Interviewer: The target is the GGDEF domain of Escherichia coli CsrD, an RNase E specificity factor: THGIVMMIRLPDFNMLSDTWGHSQVEEQFFTLTNLLSTFMMRYPGALLARYHRSDFAALLPHRTLKEAESIAGQLIKAVDTLPNNKMLDRDDMIHIGICAWRSGQDTEQVMEHAESATRNAGLQGGNSWAIYDD

The starting binder is a nanobody: DVQLVESGGGLVQPGGSLRLSCAASGRTFSIEGMGWFRQAPGKEREFIGAIIFSRGSAYYAVSEKGRFTISRDNSKNTLYLQMNSLRPEDTAVYYCAASDNPYAVLFPDLNDYWGQGTLVTVSS

Predicted structure:
Amino acid sequence: THGIVMMIRLPDFNMLSDTWGHSQVEEQFFTLTNLLSTFMMRYPGALLARYHRSDFAALLPHRTLKEAESIAGQLIKAVDTLPNNKMLDRDDMIHIGICAWRSGQDTEQVMEHAESATRNAGLQGGNSWAIYDD
Amino acid sequence: DVQLVESGGGLVQPGGSLRLSCAASGRTFSIEGMGWFRQAPGKEREFIGAIIFSRGSAYYAVSEKGRFTISRDNSKNTLYLQMNSLRPEDTAVYYCAASDNPYAVLFPDLNDYWGQGTLVTVSS
């Protein structure tokens, strides 16, 4: 079997919490969590889990990297509809890292690849996605 | 069972304004969000904006920023779409949608209820 892992990161979550107060950042995180959970309902068999404090991991079985690009684009379009959250004068709420996986692949390696792609997405500015390339 | 009925469509000149209404009836207590979509000939159905009831605020597609306003009359289960500065490319059938899941209203494939649509034509 094969599929896609998407890491979805709220950039600077810890800094925002320390700077602007926990209740405002928690409200933004709550809104994004609900949006992501609902968004995944569009893809049967998809799993969404919290990976770290500010990250989510989505597992999309039987999807290709090309489909994942389209899915990431649609997710960004949905995130763009959210009310303005310019607490730190930022225009990005999420960075998405995309990595392919196959049965038998080392889980830690796949997650490290997804995290690397997520950091690369962060270099692009705005809400963005990137694919891990070998 | 929920029914949605749109009204207010019609012919309007470029630069004009139009206000659409969507009345919800039936088992409306379960509805958690309502929104507007449109479909121009030969195009896919396009999200315009929505209100998630528990949040109270409106969510808009980026492309419609500033020209359209969505509002709700809580006492009448009615959603409104105020459209200003209309252009010929706004010509489409406008659909009201509603969902029992608050954020599902943002996605056409997840909405539980749809109206029949109301035609808006922007032409000189």

Where do they meet?

Designer: On a mostly helical patch around target residues 31 to 42 and 78 to 82. All structures and binding outcomes here are computed, not measured. Numbering runs sequentially along each chain, without an antibody scheme. Every mutation is in the binder, made on the best design so far, called the reference.

Interviewer: What do L106Y and L110Y do in CDR3?

Designer: Predicted affinity falls sharply. L106 grazes target L35 and T81, while L110 rests against target T38, M41 and R42. With both tyrosines, the binder cannot be placed reliably. The rings may be too bulky, though neither is tested alone.

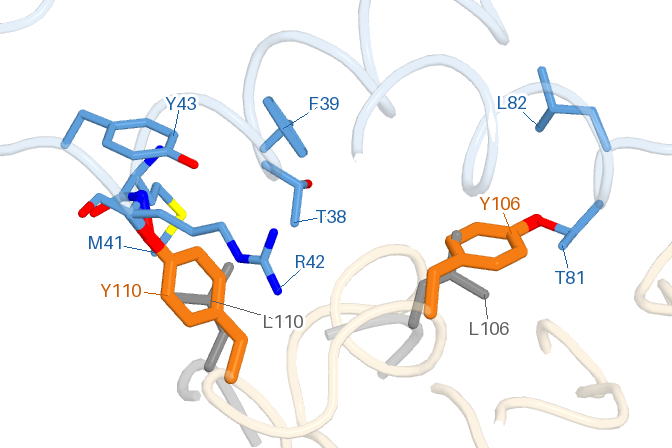
L106Y and L110Y, old side chains gray and new ones orange, with target residues including M41, R42 and T81 in blue. Each close-up shows one of several predicted models, with close polar atoms joined by dashes; the discussion ignores those that don't recur across predictions.

Interviewer: And F53W in CDR2, with S99G and N101R in CDR3?

Designer: That design comes out behind in the prediction. Positions 53 and 99 make no lasting contact either way. R101 packs against target M41, which asparagine only brushed, and new contacts form elsewhere. But binder Y103, D109 and L110 lose packing on target T31, R42 and M41 respectively, which may outweigh the gains.

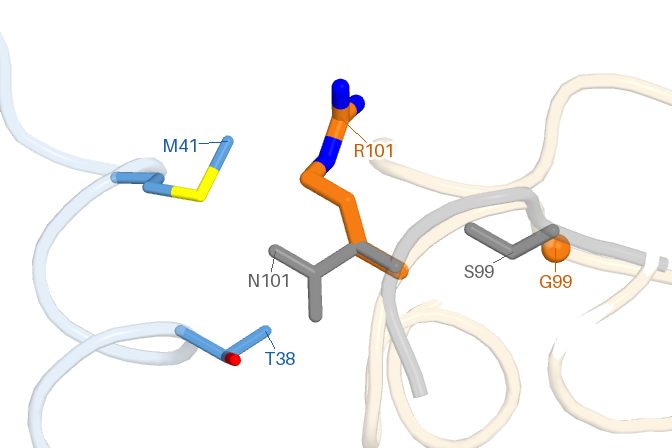
N101R and S99G with target T38 and M41.

Interviewer: What about A58K in CDR2, with N101Y and F107M in CDR3?

Designer: It is predicted to bind far more weakly. A58 and N101 only skim the target, but F107 nestles among target L35, T38, F39, R42 and A78. No dependable pose remains. Losing that ring is a plausible cause, though not an isolated one.

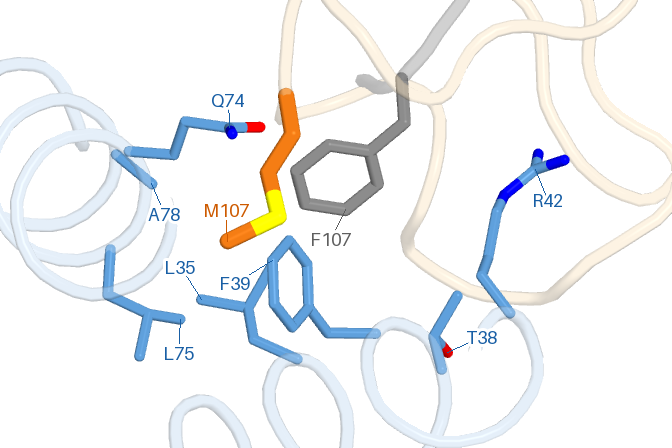
F107M with target L35, F39, R42 and A78.

Interviewer: Suppose L106Y and L110Y come with F107V?

Designer: The design lands far behind in the prediction, without a clear binding position. Valine probably cannot fill phenylalanine's space, but the tyrosine pair already fares badly without it.

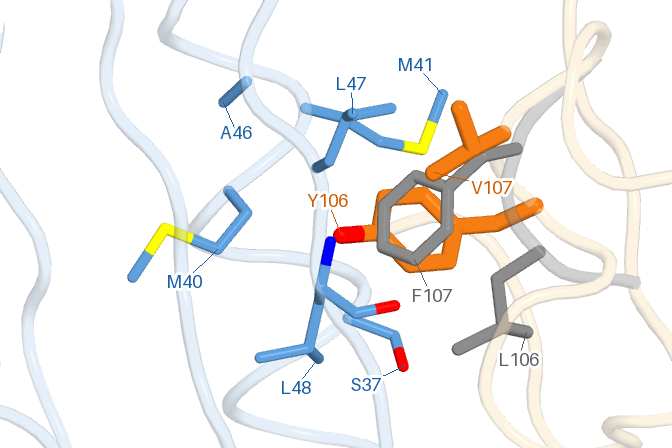
F107V and L106Y, old binder overlaid on the new pose, with target M40, M41 and L47.

Interviewer: How about A58W with F107Y?

Designer: Predicted affinity drops steeply, and the placement becomes uncertain. Tyrosine adds a hydroxyl in a largely hydrophobic spot, and tryptophan adds bulk where alanine just reaches target P83. Either could be responsible.

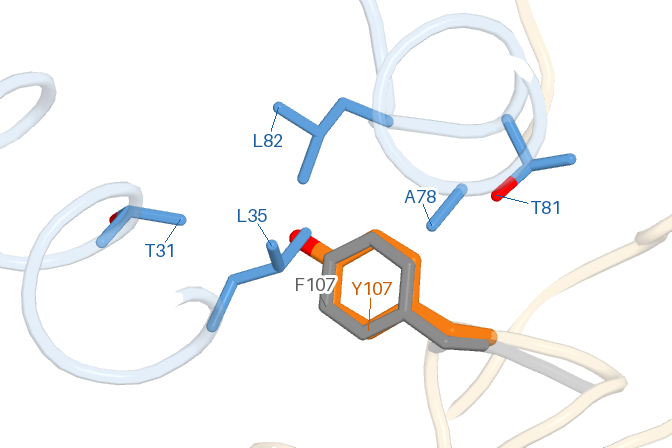
F107Y, old binder overlaid on the new pose, with target L35, A78 and L82.

Interviewer: What happens with R55K in CDR2, plus Y103H and L110E in CDR3?

Designer: Predicted affinity falls. In the reference, R55 forms a salt bridge with target E27 and a hydrogen bond to T31, and Y103 lies along target T31, N34, L35 and T38. Now the binder sits elsewhere, with K55, H103 and E110 hydrogen bonding to target Y51, E108 and S103 respectively. The more polar CDR3 may suit the original patch less well.

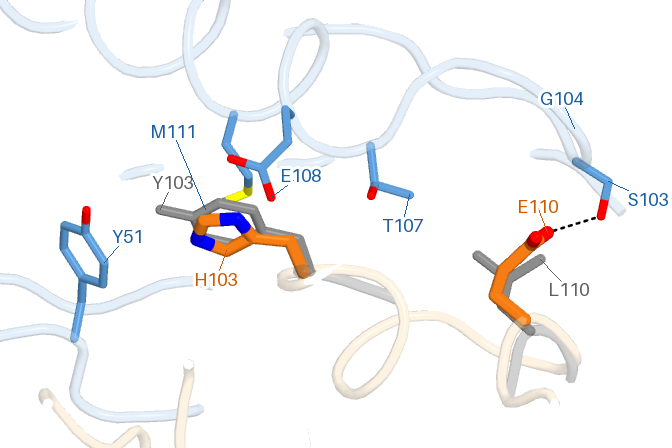
Y103H and L110E, old binder overlaid on the new pose, with target S103, E108 and M111.

Interviewer: And Y103L, A104Q and L110M, all in CDR3?

Designer: Much weaker binding is predicted, with no trustworthy pose. Two packing side chains change shape, and a longer, polar one replaces the alanine grazing target T38. Their effects cannot be separated.

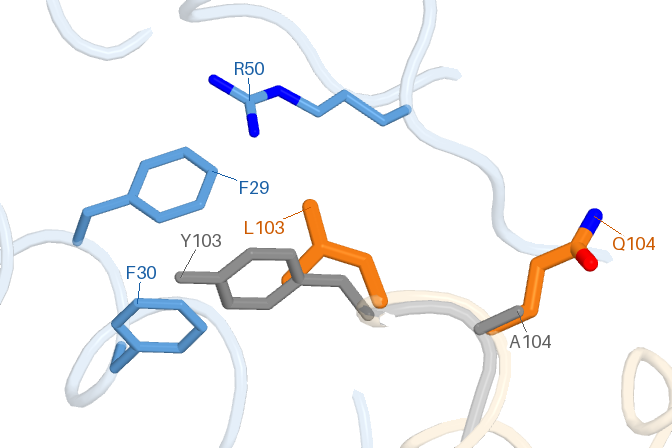
Y103L and A104Q, old binder overlaid on the new pose, with target F29, F30 and R50.

Interviewer: What does L106N do alone?

Designer: It comes out far behind in the prediction and leaves the pose unresolved. Leucine's light contact with target L35 and T81 hardly explains so large an effect. Perhaps it supports the loop or occupies a sheltered space where an amide lacks hydrogen-bond partners.

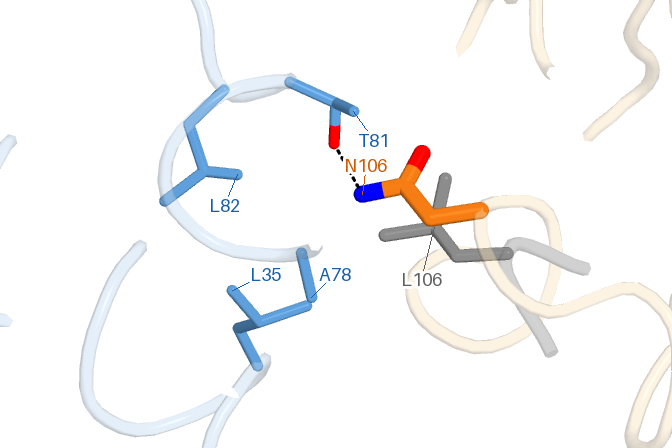
L106N with target L35, A78, T81 and L82.

Interviewer: And Y103F alone?

Designer: Predicted affinity is about unchanged. The ring still covers target T31, N34, L35 and T38, so the hydroxyl seems dispensable. Binder R55 gains packing on target T31, while binder F107 and L110 lose theirs on target T38.

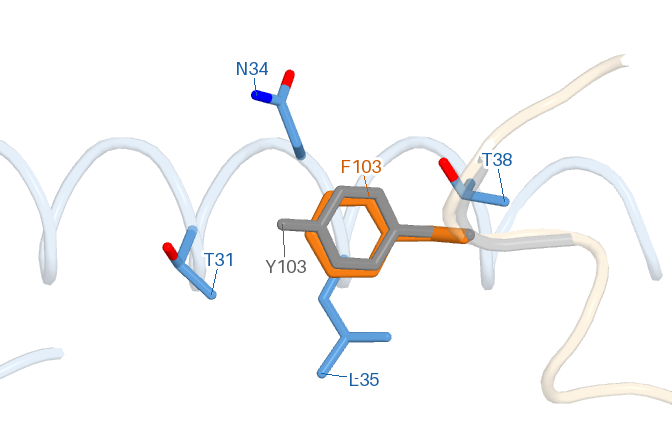
Y103F with target T31, N34, L35 and T38.

Interviewer: What about R55M?

Designer: It comes out roughly level in the prediction. Methionine gives up the salt bridge to target E27 and the hydrogen bond to T31, which it merely brushes. Such polar bonds may add little when water competes for them.

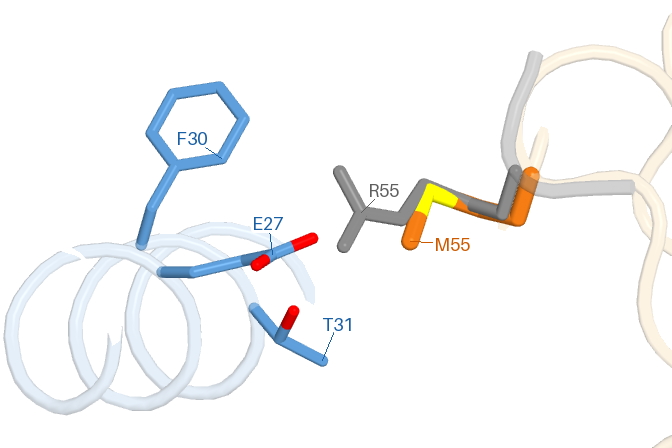
R55M with target E27, F30 and T31.

Interviewer: How do R55Y, Y103Q and F107M fare?

Designer: Predicted affinity falls a long way, and no convincing arrangement emerges. Both rings that pack against target L35 are gone, which probably matters more than the change at 55.

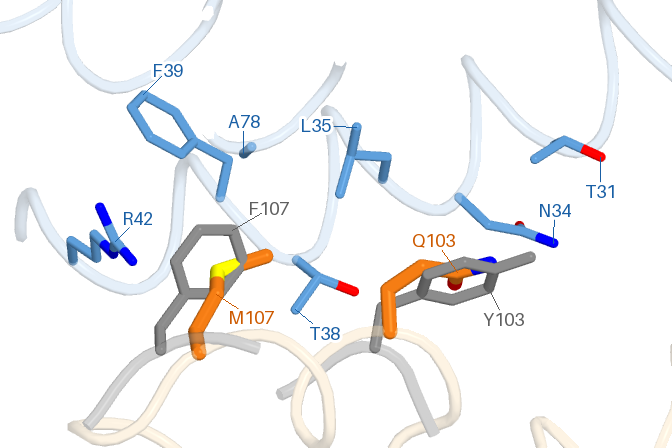
F107M and Y103Q with target N34, L35, F39 and A78.

Interviewer: And E32N in CDR1, with R55L and Y103F?

Designer: Predicted binding holds about steady. Position 32 has no stable contact either way, L55 loses arginine's bonds, and F103 keeps tyrosine's packing partners. The starting design is still the reference.

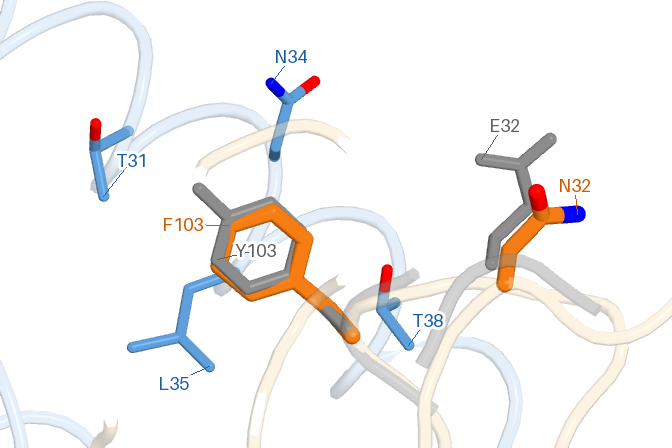
Y103F and E32N with target T31, N34, L35 and T38.

Interviewer: What about F29S in CDR1 with Y103W?

Designer: This design comes out slightly ahead in the prediction and becomes the reference. Tryptophan keeps tyrosine's partners and also reaches target L82. The broader ring is the likelier cause, since position 29 stays off the interface, but F29S could contribute indirectly.

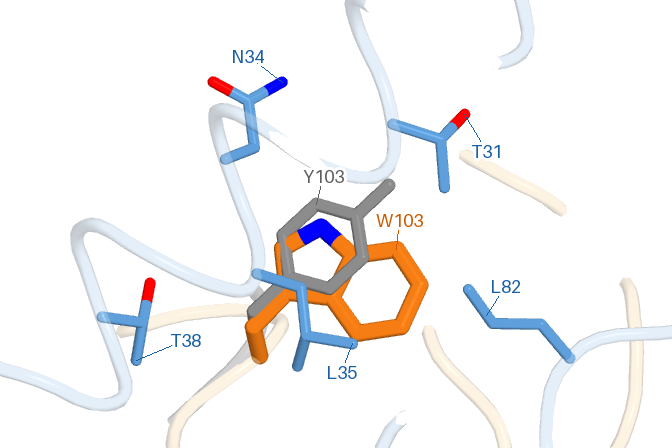
Y103W with target T31, N34, L35, T38 and L82.

Interviewer: What does D109K do in CDR3?

Designer: The binder is predicted to bind far more weakly and has no reliable placement. D109 packs against target R42 and forms a salt bridge with it. Lysine presumably turns that attraction into repulsion.

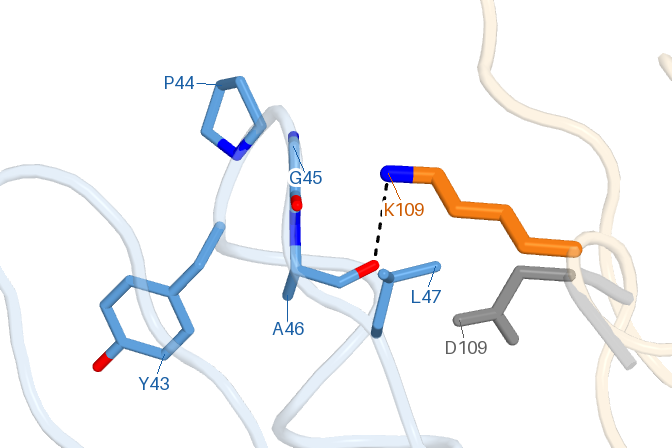
D109K, old binder overlaid on the new pose, with target Y43, P44 and L47.

Interviewer: And R55L, with D100L and N101Q in CDR3?

Designer: Predicted affinity rises, and all three mutations enter the reference. The longer Q101 settles against target M41, which asparagine only skimmed. L55 sheds arginine's bonds, and position 100 has no lasting contact before or after. The added packing may help, but no mutation can take sole credit.

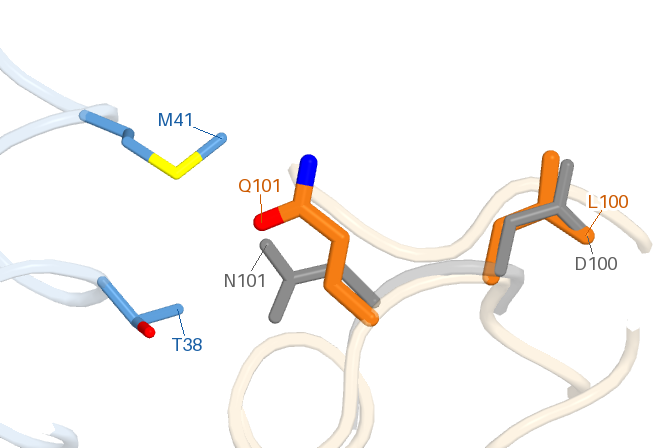
N101Q and D100L with target T38 and M41.

Interviewer: How about Y59L in CDR2 with F107Q?

Designer: That falls far behind in the prediction. Y59 had rested on target T81 and L82, and F107 among target L35, F39, R42 and A78. The binder shifts, putting L59 against target A49 and Y51, and Q107 against target L47. The rings probably help anchor the original pose.

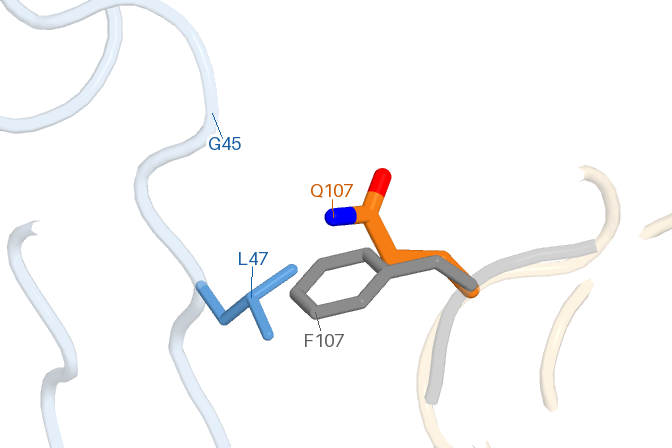
F107Q, old binder overlaid on the new pose, with target G45 and L47.

Interviewer: And Q101I?

Designer: It is predicted to bind slightly more tightly, and is kept. Both residues pack against target M41, but hydrophobic isoleucine plausibly suits methionine better than an amide does.

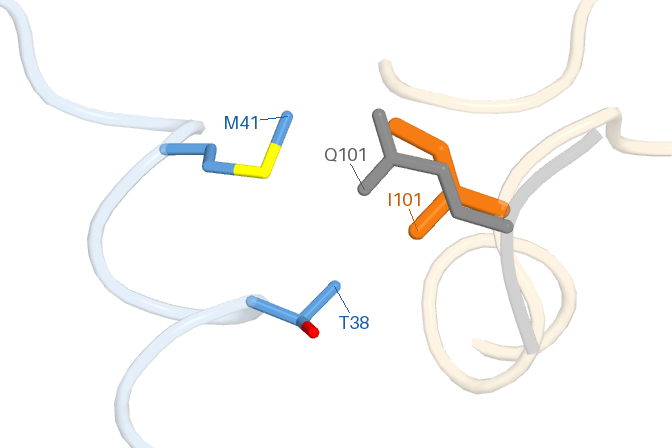
Q101I with target T38 and M41.

Interviewer: Which design is best overall?

Designer: The one carrying F29S, R55L, D100L, N101I and Y103W: DVQLVESGGGLVQPGGSLRLSCAASGRTSSIEGMGWFRQAPGKEREFIGAIIFSLGSAYYAVSEKGRFTISRDNSKNTLYLQMNSLRPEDTAVYYCAASLIPWAVLFPDLNDYWGQGTLVTVSS

It comes out far ahead of the start in the prediction, with moderate confidence in its modelled interface.

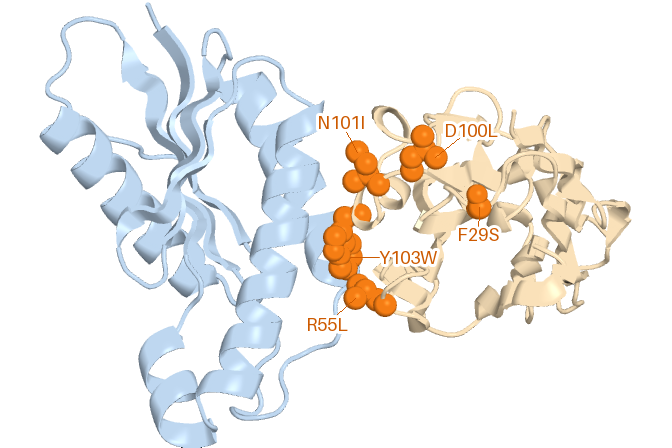
The final complex, target pale blue and binder pale orange, with side chains that differ from the start as orange spheres.

Interviewer: So what does this target want from a binder?

Designer: The predictions favor a largely hydrophobic CDR3 laid across its helices. That means a ring at 103, with tryptophan reaching target L82, and phenylalanine at 107 among target L35, F39, R42 and A78. Around them, binder I101 and L110 cover target M41, L106 meets target A78, and acidic D109 pairs with target R42. Binder Y59 and framework F47 and V62 complete the interface along target D80 to L82, though the framework pair is untested.

Position 55 can do without its salt bridge. The predictions most clearly disfavor asparagine at 106 and lysine at 109, each tested alone. On evidence from combined mutations only, they also argue against replacing F107 or L110, or putting a smaller polar or aliphatic side chain at 103.